Researcher: The binder, a nanobody, covers a mostly helical face of a DUF1801 domain-containing protein from Litorilituus sediminis.

The target is: MDSKVQEVINLYPKEIAQRLYQVRTLIYATAQEHNIGAITETLKWGEPSYISPVGSTIRLGWKKQTPDNYYVYFHCKTSIIETIKEVYGEKFSYQGNRALVFNINQTLNNATLAHCLSLSLKYKK

The starting nanobody, numbered sequentially, is: QVQLQESGGGLVQAGGSLRLSCAASGSISRFLFVTWYRQAPGKQREWVATMQNDGTINYASSVEGRFTLSRDNAKNTVYLQMNSLKPEDTAVYYCNLGRLYAEYWGQGTQVTVSS

The predicted pose of the binder on its target:
Amino acid sequence: MDSKVQEVINLYPKEIAQRLYQVRTLIYATAQEHNIGAITETLKWGEPSYISPVGSTIRLGWKKQTPDNYYVYFHCKTSIIETIKEVYGEKFSYQGNRALVFNINQTLNNATLAHCLSLSLKYKK
Amino acid sequence: QVQLQESGGGLVQAGGSLRLSCAASGSISRFLFVTWYRQAPGKQREWVATMQNDGTINYASSVEGRFTLSRDNAKNTVYLQMNSLKPEDTAVYYCNLGRLYAEYWGQGTQVTVSS
Repeated sequence: MDSKVQEVINLYPKEIAQRLYQVRTLIYATAQEHNIGAITETLKWGEPSYISPVGSTIRLGWKKQTPDNYYVYFHCKTSIIETIKEVYGEKFSYQGNRALVFNINQTLNNATLAHCLSLSLKYKK
Repeated sequence: QVQLQESGGGLVQAGGSLRLSCAASGSISRFLFVTWYRQAPGKQREWVATMQNDGTINYASSVEGRFTLSRDNAKNTVYLQMNSLKPEDTAVYYCNLGRLYAEYWGQGTQVTVSS
């Protein structure tokens, strides 16, 4: 794990940090399942970012204003959120066409999130 | 299909210790997540601790420093060591194991901490 990314996540509330680590694990597991290659972990805009060698970048986030929520961002120029809305509809919550919104009081469905992550990791593949 | 069985719960006085076990009917080496939850009567299920497949462990603030999560892949078993128990730790404790496309729950084990 990149040490600067770890420092950022560890500053968040404990349950938020756990959920973001869970999403991080799903990013790497999904990449391995689809033979994506090495994911580059870094910070962009102070937020954990996961750069696919063959696809689009995934960014993870948390906001003080919504302390029980965490966010999975996709690149704004992609059709990824539009595709997710078509397939899953209201099974996810959204912030515009940029993000999936999760709440720590909701169970995270690993399989459906992994599918969404794969759309980004393979976006140009 | 993997089945999970929790054990090690019981009645203990405040300040005491218990070790919960979660035995899996198959290999646990391929799980991405090992999580303990607890649920007290009339309350929502509460996250307690999670271990990721890379060994990263996170604890809820209410249990950090008192509880220790571990696993034994050879025995296909996950452990929750609970020290310095408090009456507010009274709950049914559930083990959850997650893969990329599946998750499995145990049926729970009761922990009761008397004052």

Modeller: Structures and outcomes alike come from computation, with nothing measured in a lab. Each candidate modifies the running best and replaces it only if predicted better.

Researcher: The binder's Leu32, in CDR1, rests on the target's Thr25 and Ala29. Would L32E be expected to raise or lower binding?

Modeller: Lower it sharply, most likely. Glu32 keeps only Thr25, and its charge probably suits Ala29's methyl group poorly.

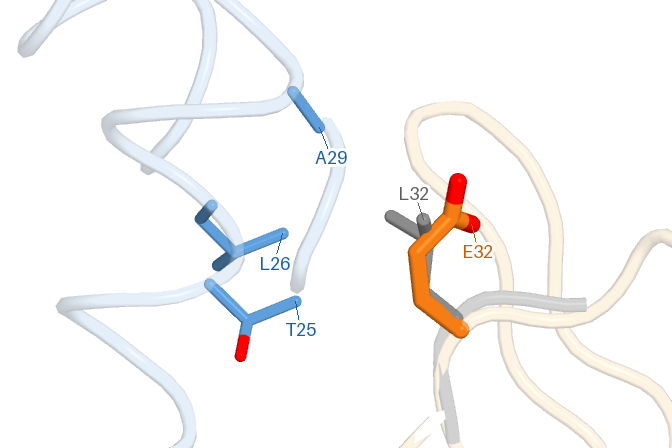
L32E beside Thr25 and Ala29, with the old side chain gray, the new one orange and target residues blue. Dashes in these pictures mark polar contacts in a single prediction; only those that persist from model to model count as bonds in the text.

Researcher: Leu100, in CDR3, lies against the target's Ala29, Glu33 and Ala114. What is the expected outcome of L100H?

Modeller: Likely much impaired. His100 hydrogen-bonds to Thr30 but leaves Ala114, and the salt bridge from binder Asp54 to target Arg24 disappears. A polar ring may fit this patch badly.

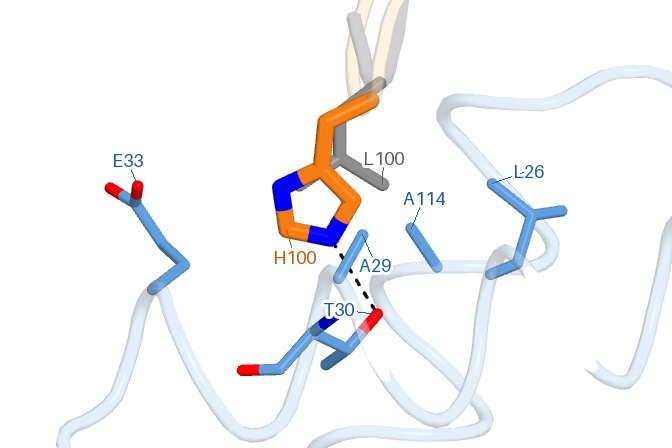
L100H with target Ala29, Thr30, Glu33 and Ala114.

Researcher: Where does L32R land, replacing that leucine on Thr25 and Ala29?

Modeller: Far below the running best in the predictions. No reliable pose emerges, so there are no contacts to interpret.

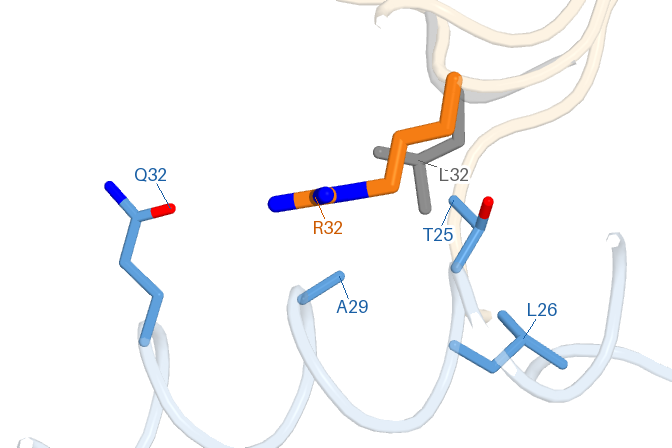
L32R overlaid on the earlier pose, near target Thr25 and Ala29.

Researcher: Is L32F, at the same spot, predicted to bind better?

Modeller: No, much worse. Phe32 keeps both contacts, but the Arg24 salt bridge goes, as does packing on target Lys14. The bulkier ring may shift the binder, so hydrophobicity alone seems insufficient.

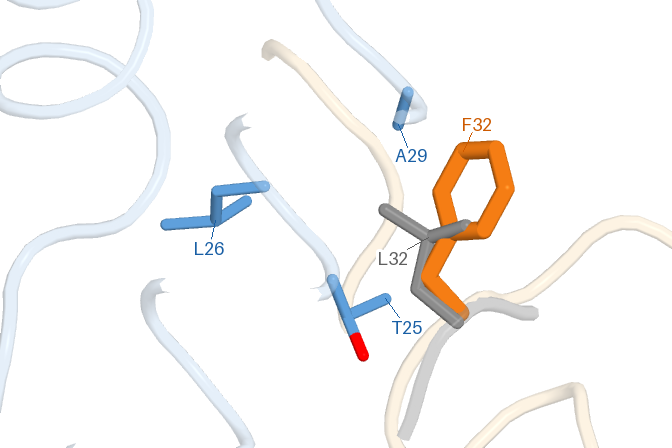
L32F with target Thr25, Leu26 and Ala29.

Researcher: Gly98, in CDR3, has no steady target contact. What happens to affinity with G98I?

Modeller: Predicted affinity falls steeply, although Ile98 reaches the target's Asn110. The loop may need glycine's small size or backbone freedom.

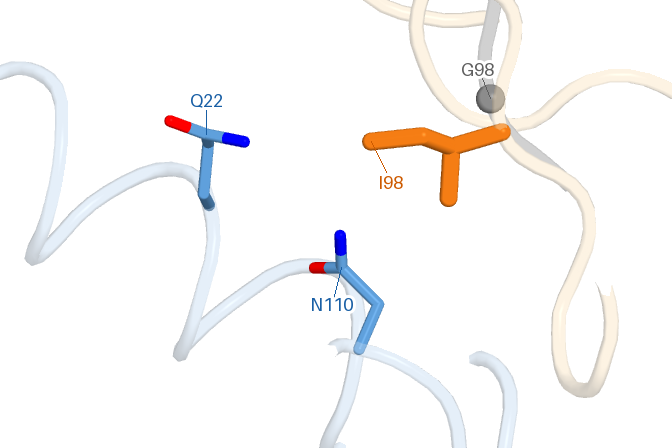
G98I with target Gln22 and Asn110.

Researcher: What affinity change is expected from G98P with Y101W? The glycine lacks steady contacts, while Tyr101 meets the target's Glu33 and Ala111.

Modeller: A large decrease. Both new residues only graze the target, and CDR1 loses Ala29 and Leu26. Proline could distort the loop, but either mutation may be responsible.

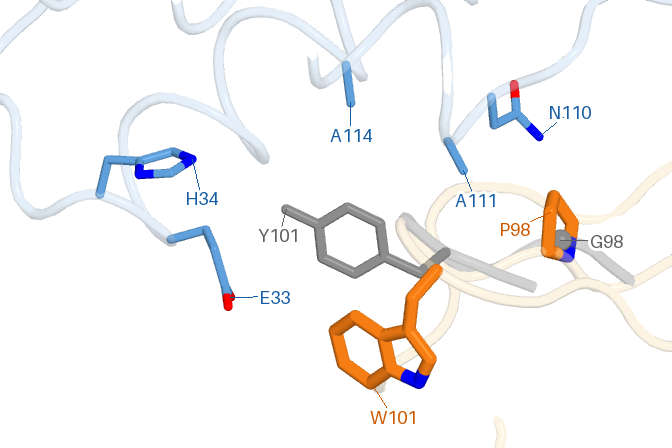
G98P and Y101W with target Glu33, Asn110 and Ala111.

Researcher: Thr56, in CDR2, makes no lasting contact, and Arg99, in CDR3, brushes the target's Asn110. Would T56L with R99K raise or lower binding?

Modeller: Raise it, most likely, and both carry forward. Leu56 settles on the target's Tyr21, and the Lys99 backbone hydrogen-bonds to Asn110. Covering an aromatic ring with leucine plausibly helps, though the two effects cannot be separated.

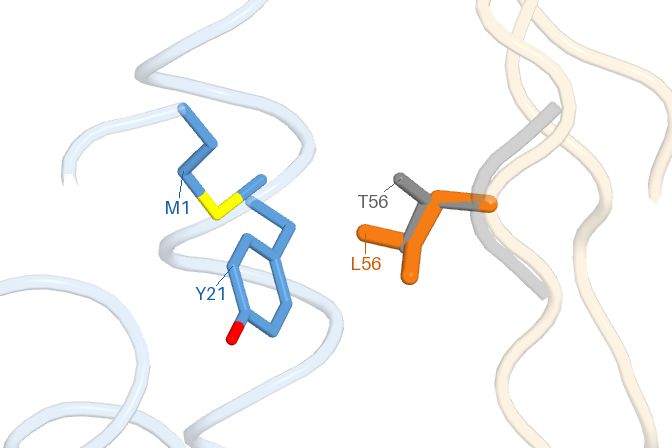
T56L with target Met1 and Tyr21.

Researcher: Gln52, in CDR2, touches the target's Tyr21 and hydrogen-bonds to Thr25 and the Gln22 backbone. What is the expected outcome of Q52F?

Modeller: Likely improved, making this the running best. Phe52 lies against Gln18, Tyr21 and Gln22. Its broad nonpolar face apparently outweighs the lost hydrogen bonds.

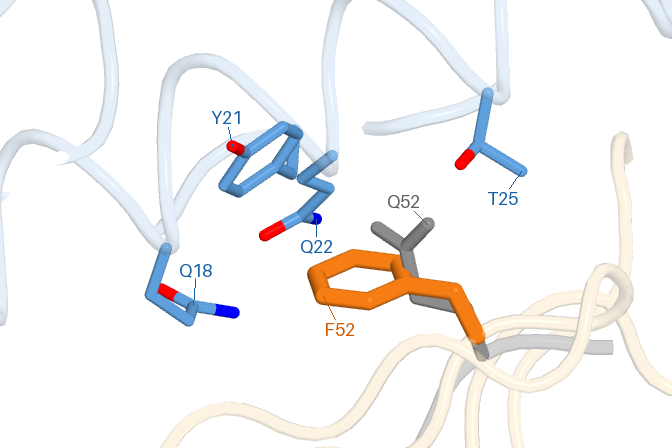
Q52F with target Gln18, Tyr21, Gln22 and Thr25.

Researcher: Leu56 now touches the target's Met1 and Tyr21, and Tyr101 touches Glu33 and Ala111. Where does L56M with Y101I land?

Modeller: Far below the running best, as modelled. Met56 keeps both partners, while Ile101 loses Glu33 and scarcely reaches Ala111. That suggests position 101, without isolating it.

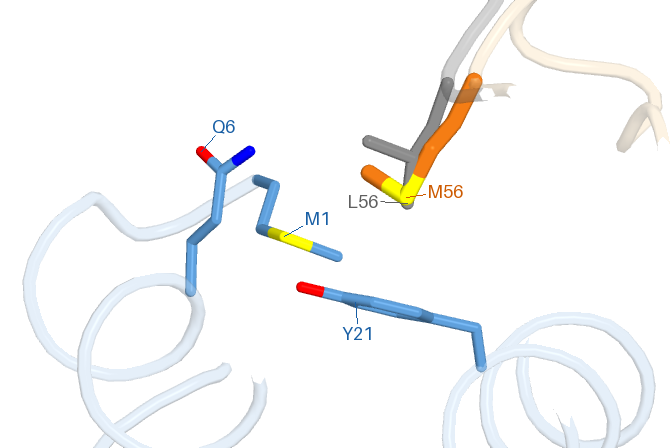
L56M with target Met1, Gln6 and Tyr21.

Researcher: Is L32R with L56V predicted better? Those leucines cover the target's Thr25 and Ala29, and Met1 and Tyr21, respectively.

Modeller: No, much worse, with no dependable pose. L32R did that alone, so this says little about valine.

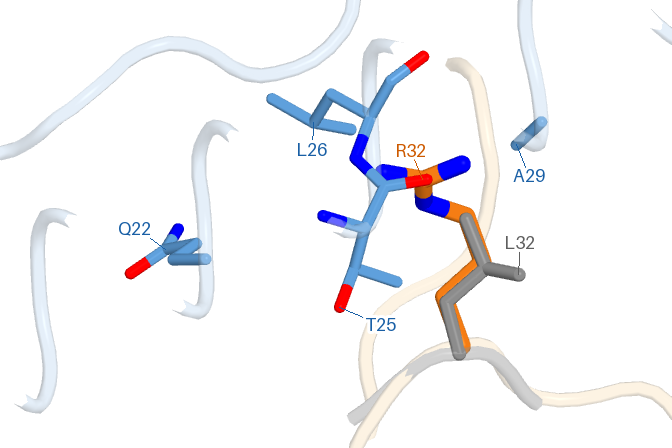
L32R overlaid on the earlier pose, near target Thr25, Leu26 and Ala29.

Researcher: Val34, in CDR1, has no steady contact, and Asn58, in CDR2, touches the target's Gln18 and Tyr21. What happens with V34L and N58V?

Modeller: Predicted affinity rises, and both are kept. Val58 contacts only Tyr21, perhaps giving its ring a better nonpolar neighbor. Leu34 stays off the target but could contribute through the binder's own packing.

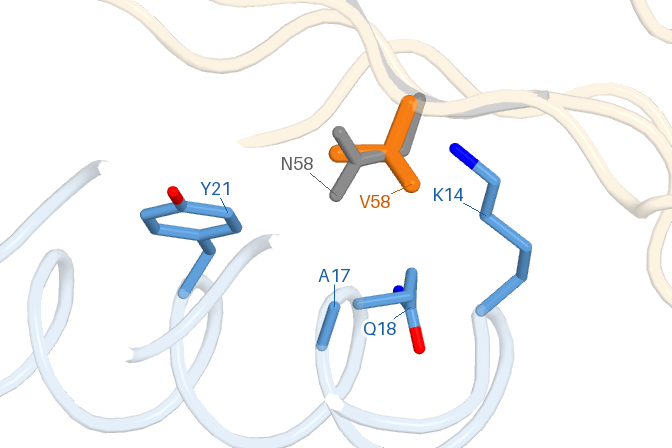
N58V with target Gln18 and Tyr21.

Researcher: Asn53, in CDR2, skims the target's Thr25, and Val58 sits on Tyr21. What affinity change is expected from N53Y with V58L?

Modeller: A decrease. Tyr53 packs against Thr25 and Leu58 adds Ala17 and Gln18, but Phe52 loses Gln18. The added bulk may disturb an existing fit.

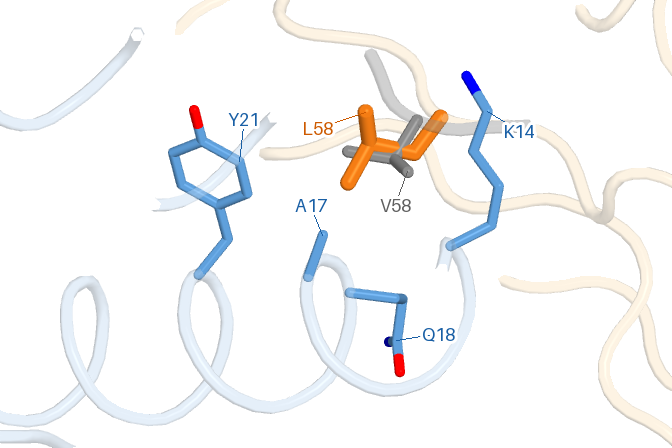
V58L with target Ala17, Gln18 and Tyr21.

Researcher: Leu100 covers the target's Ala29, Glu33 and Ala114, and Tyr101 now just Ala111. Would L100I with Y101L raise or lower binding?

Modeller: Neither, most likely, so they are not kept. Ile100 loses Glu33 but forms a backbone hydrogen bond with Ala111, which Leu101 also touches. All three alanines stay covered, which may suffice.

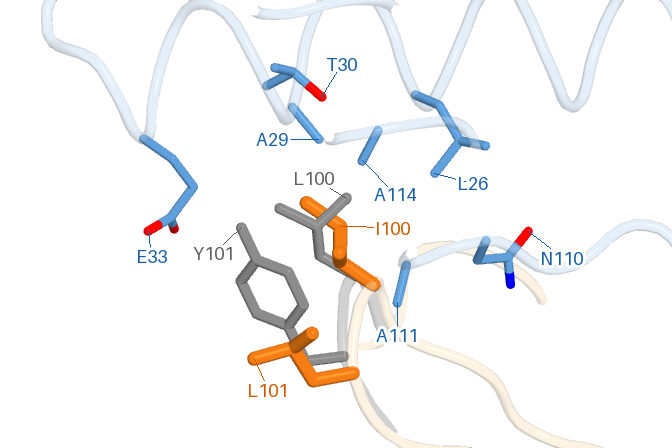
L100I and Y101L with target Ala29, Glu33, Ala111 and Ala114.

Researcher: Leu56 and Val58 both lean on the target's Tyr21. What is the expected outcome of reverting them, with L56T and V58N?

Modeller: Likely impaired. Both still touch Tyr21, and Asn58 regains Gln18. The loss suggests the ring prefers nonpolar neighbors at one or both positions.

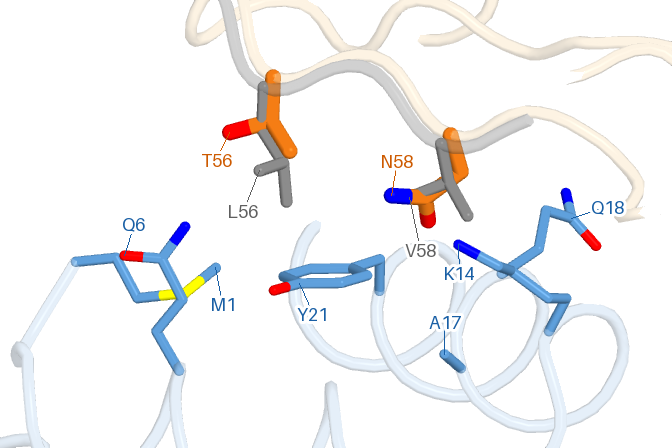
L56T and V58N with target Met1, Gln18 and Tyr21.

Researcher: In CDR1, Arg30 has no steady contact, while Phe33 spans the target's Gln22, Thr25 and Leu26. Where does R30G with F33M land?

Modeller: On par, by prediction, so the running best stands. Gly30 stays clear and Met33 keeps only Gln22. New backbone hydrogen bonds from CDR3 to target Asn110 and Ala111 may compensate.

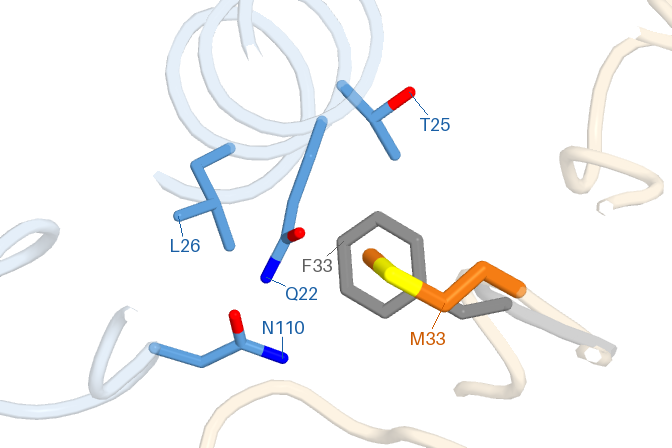
F33M with target Gln22, Thr25 and Leu26.

Researcher: Is L32V with V58N predicted better? Leu32 touches the target's Thr25 and Ala29, and Val58 touches Tyr21.

Modeller: No, far worse. Asn58 stays on Tyr21, but Val32 loses Ala29 and Phe52 loses Gln18. Valine may be too short, though V58N could share the blame.

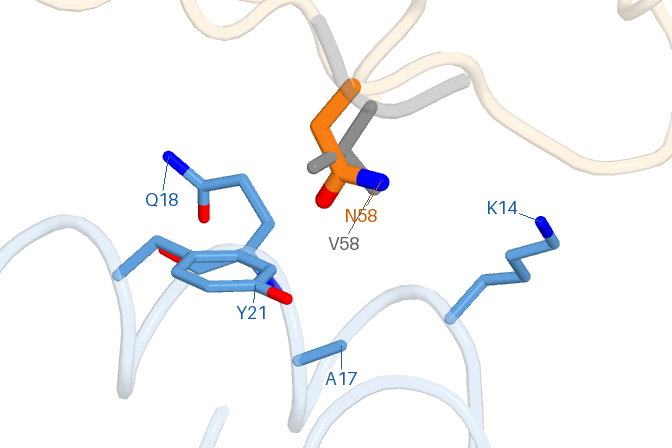
V58N with target Gln18 and Tyr21.

Researcher: What happens when F33L replaces the ring on the target's Gln22, Thr25 and Leu26?

Modeller: Predicted affinity holds steady, and Phe33 stays. Leu33 keeps only Gln22, and the same two CDR3 hydrogen bonds appear. An aromatic ring seems optional here.

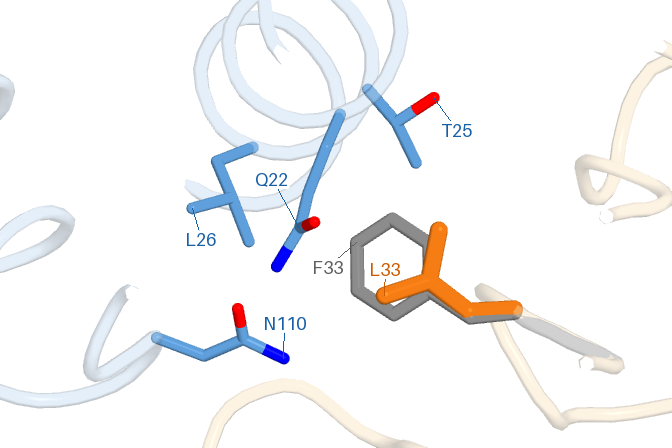
F33L with target Gln22, Thr25 and Leu26.

Researcher: Phe52 contacts the target's Gln18, Tyr21 and Gln22, and Tyr101 contacts Ala111. What affinity change is expected from F52L with Y101E?

Modeller: A decrease. Leu52 retains only Tyr21, and Glu101 hardly meets Ala111. Either reduced coverage or a new negative charge near target Glu33 could explain it.

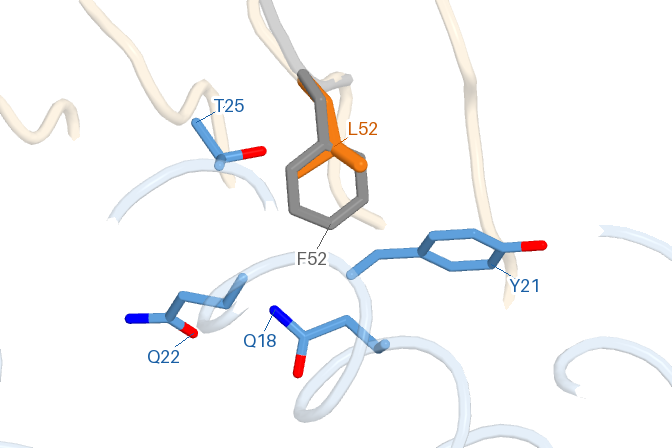
F52L with target Gln18, Tyr21 and Gln22.

Researcher: Which design comes out best overall?

Modeller: The one carrying V34L, Q52F, T56L, N58V and R99K, predicted to bind far better than the start, with a confidently modelled interface.

Its sequence is: QVQLQESGGGLVQAGGSLRLSCAASGSISRFLFLTWYRQAPGKQREWVATMFNDGLIVYASSVEGRFTLSRDNAKNTVYLQMNSLKPEDTAVYYCNLGKLYAEYWGQGTQVTVSS

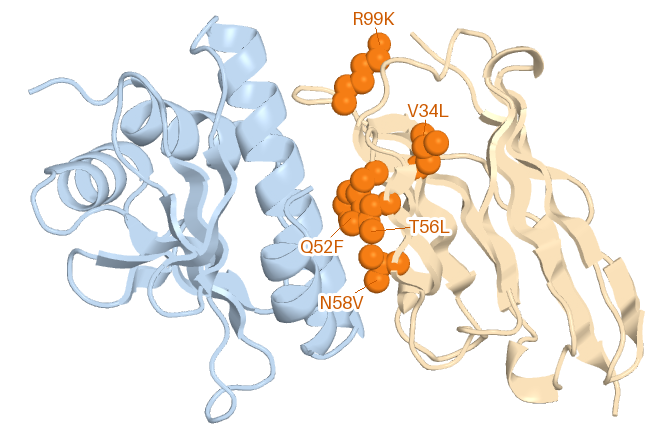
The final complex, with the target pale blue, the binder pale orange and changed side chains as orange spheres.

Researcher: What does this target want from a binder?

Modeller: The predictions favor a nonpolar cluster around the target's Tyr21, formed by the binder's Phe52, Leu56 and Val58, though only Phe52's benefit is isolated. They favor leucine at 32 on Thr25 and Ala29, an aliphatic residue at 100 on Ala29 and Ala114, and glycine at 98. Position 33 accepts other hydrophobic residues, and 101 accepts leucine, at least alongside Ile100.

Throughout the improvements, binder Trp47 packs on target Lys14, Glu15 and Gln18, Thr50 hydrogen-bonds to Gln18, and Asp54 and Glu64 pair with Arg24 and Lys14, though no mutation probes these directly. The predictions argue against charge or an aromatic ring at 32, histidine at 100, bulk at 98, and adding contacts at the expense of the existing fit.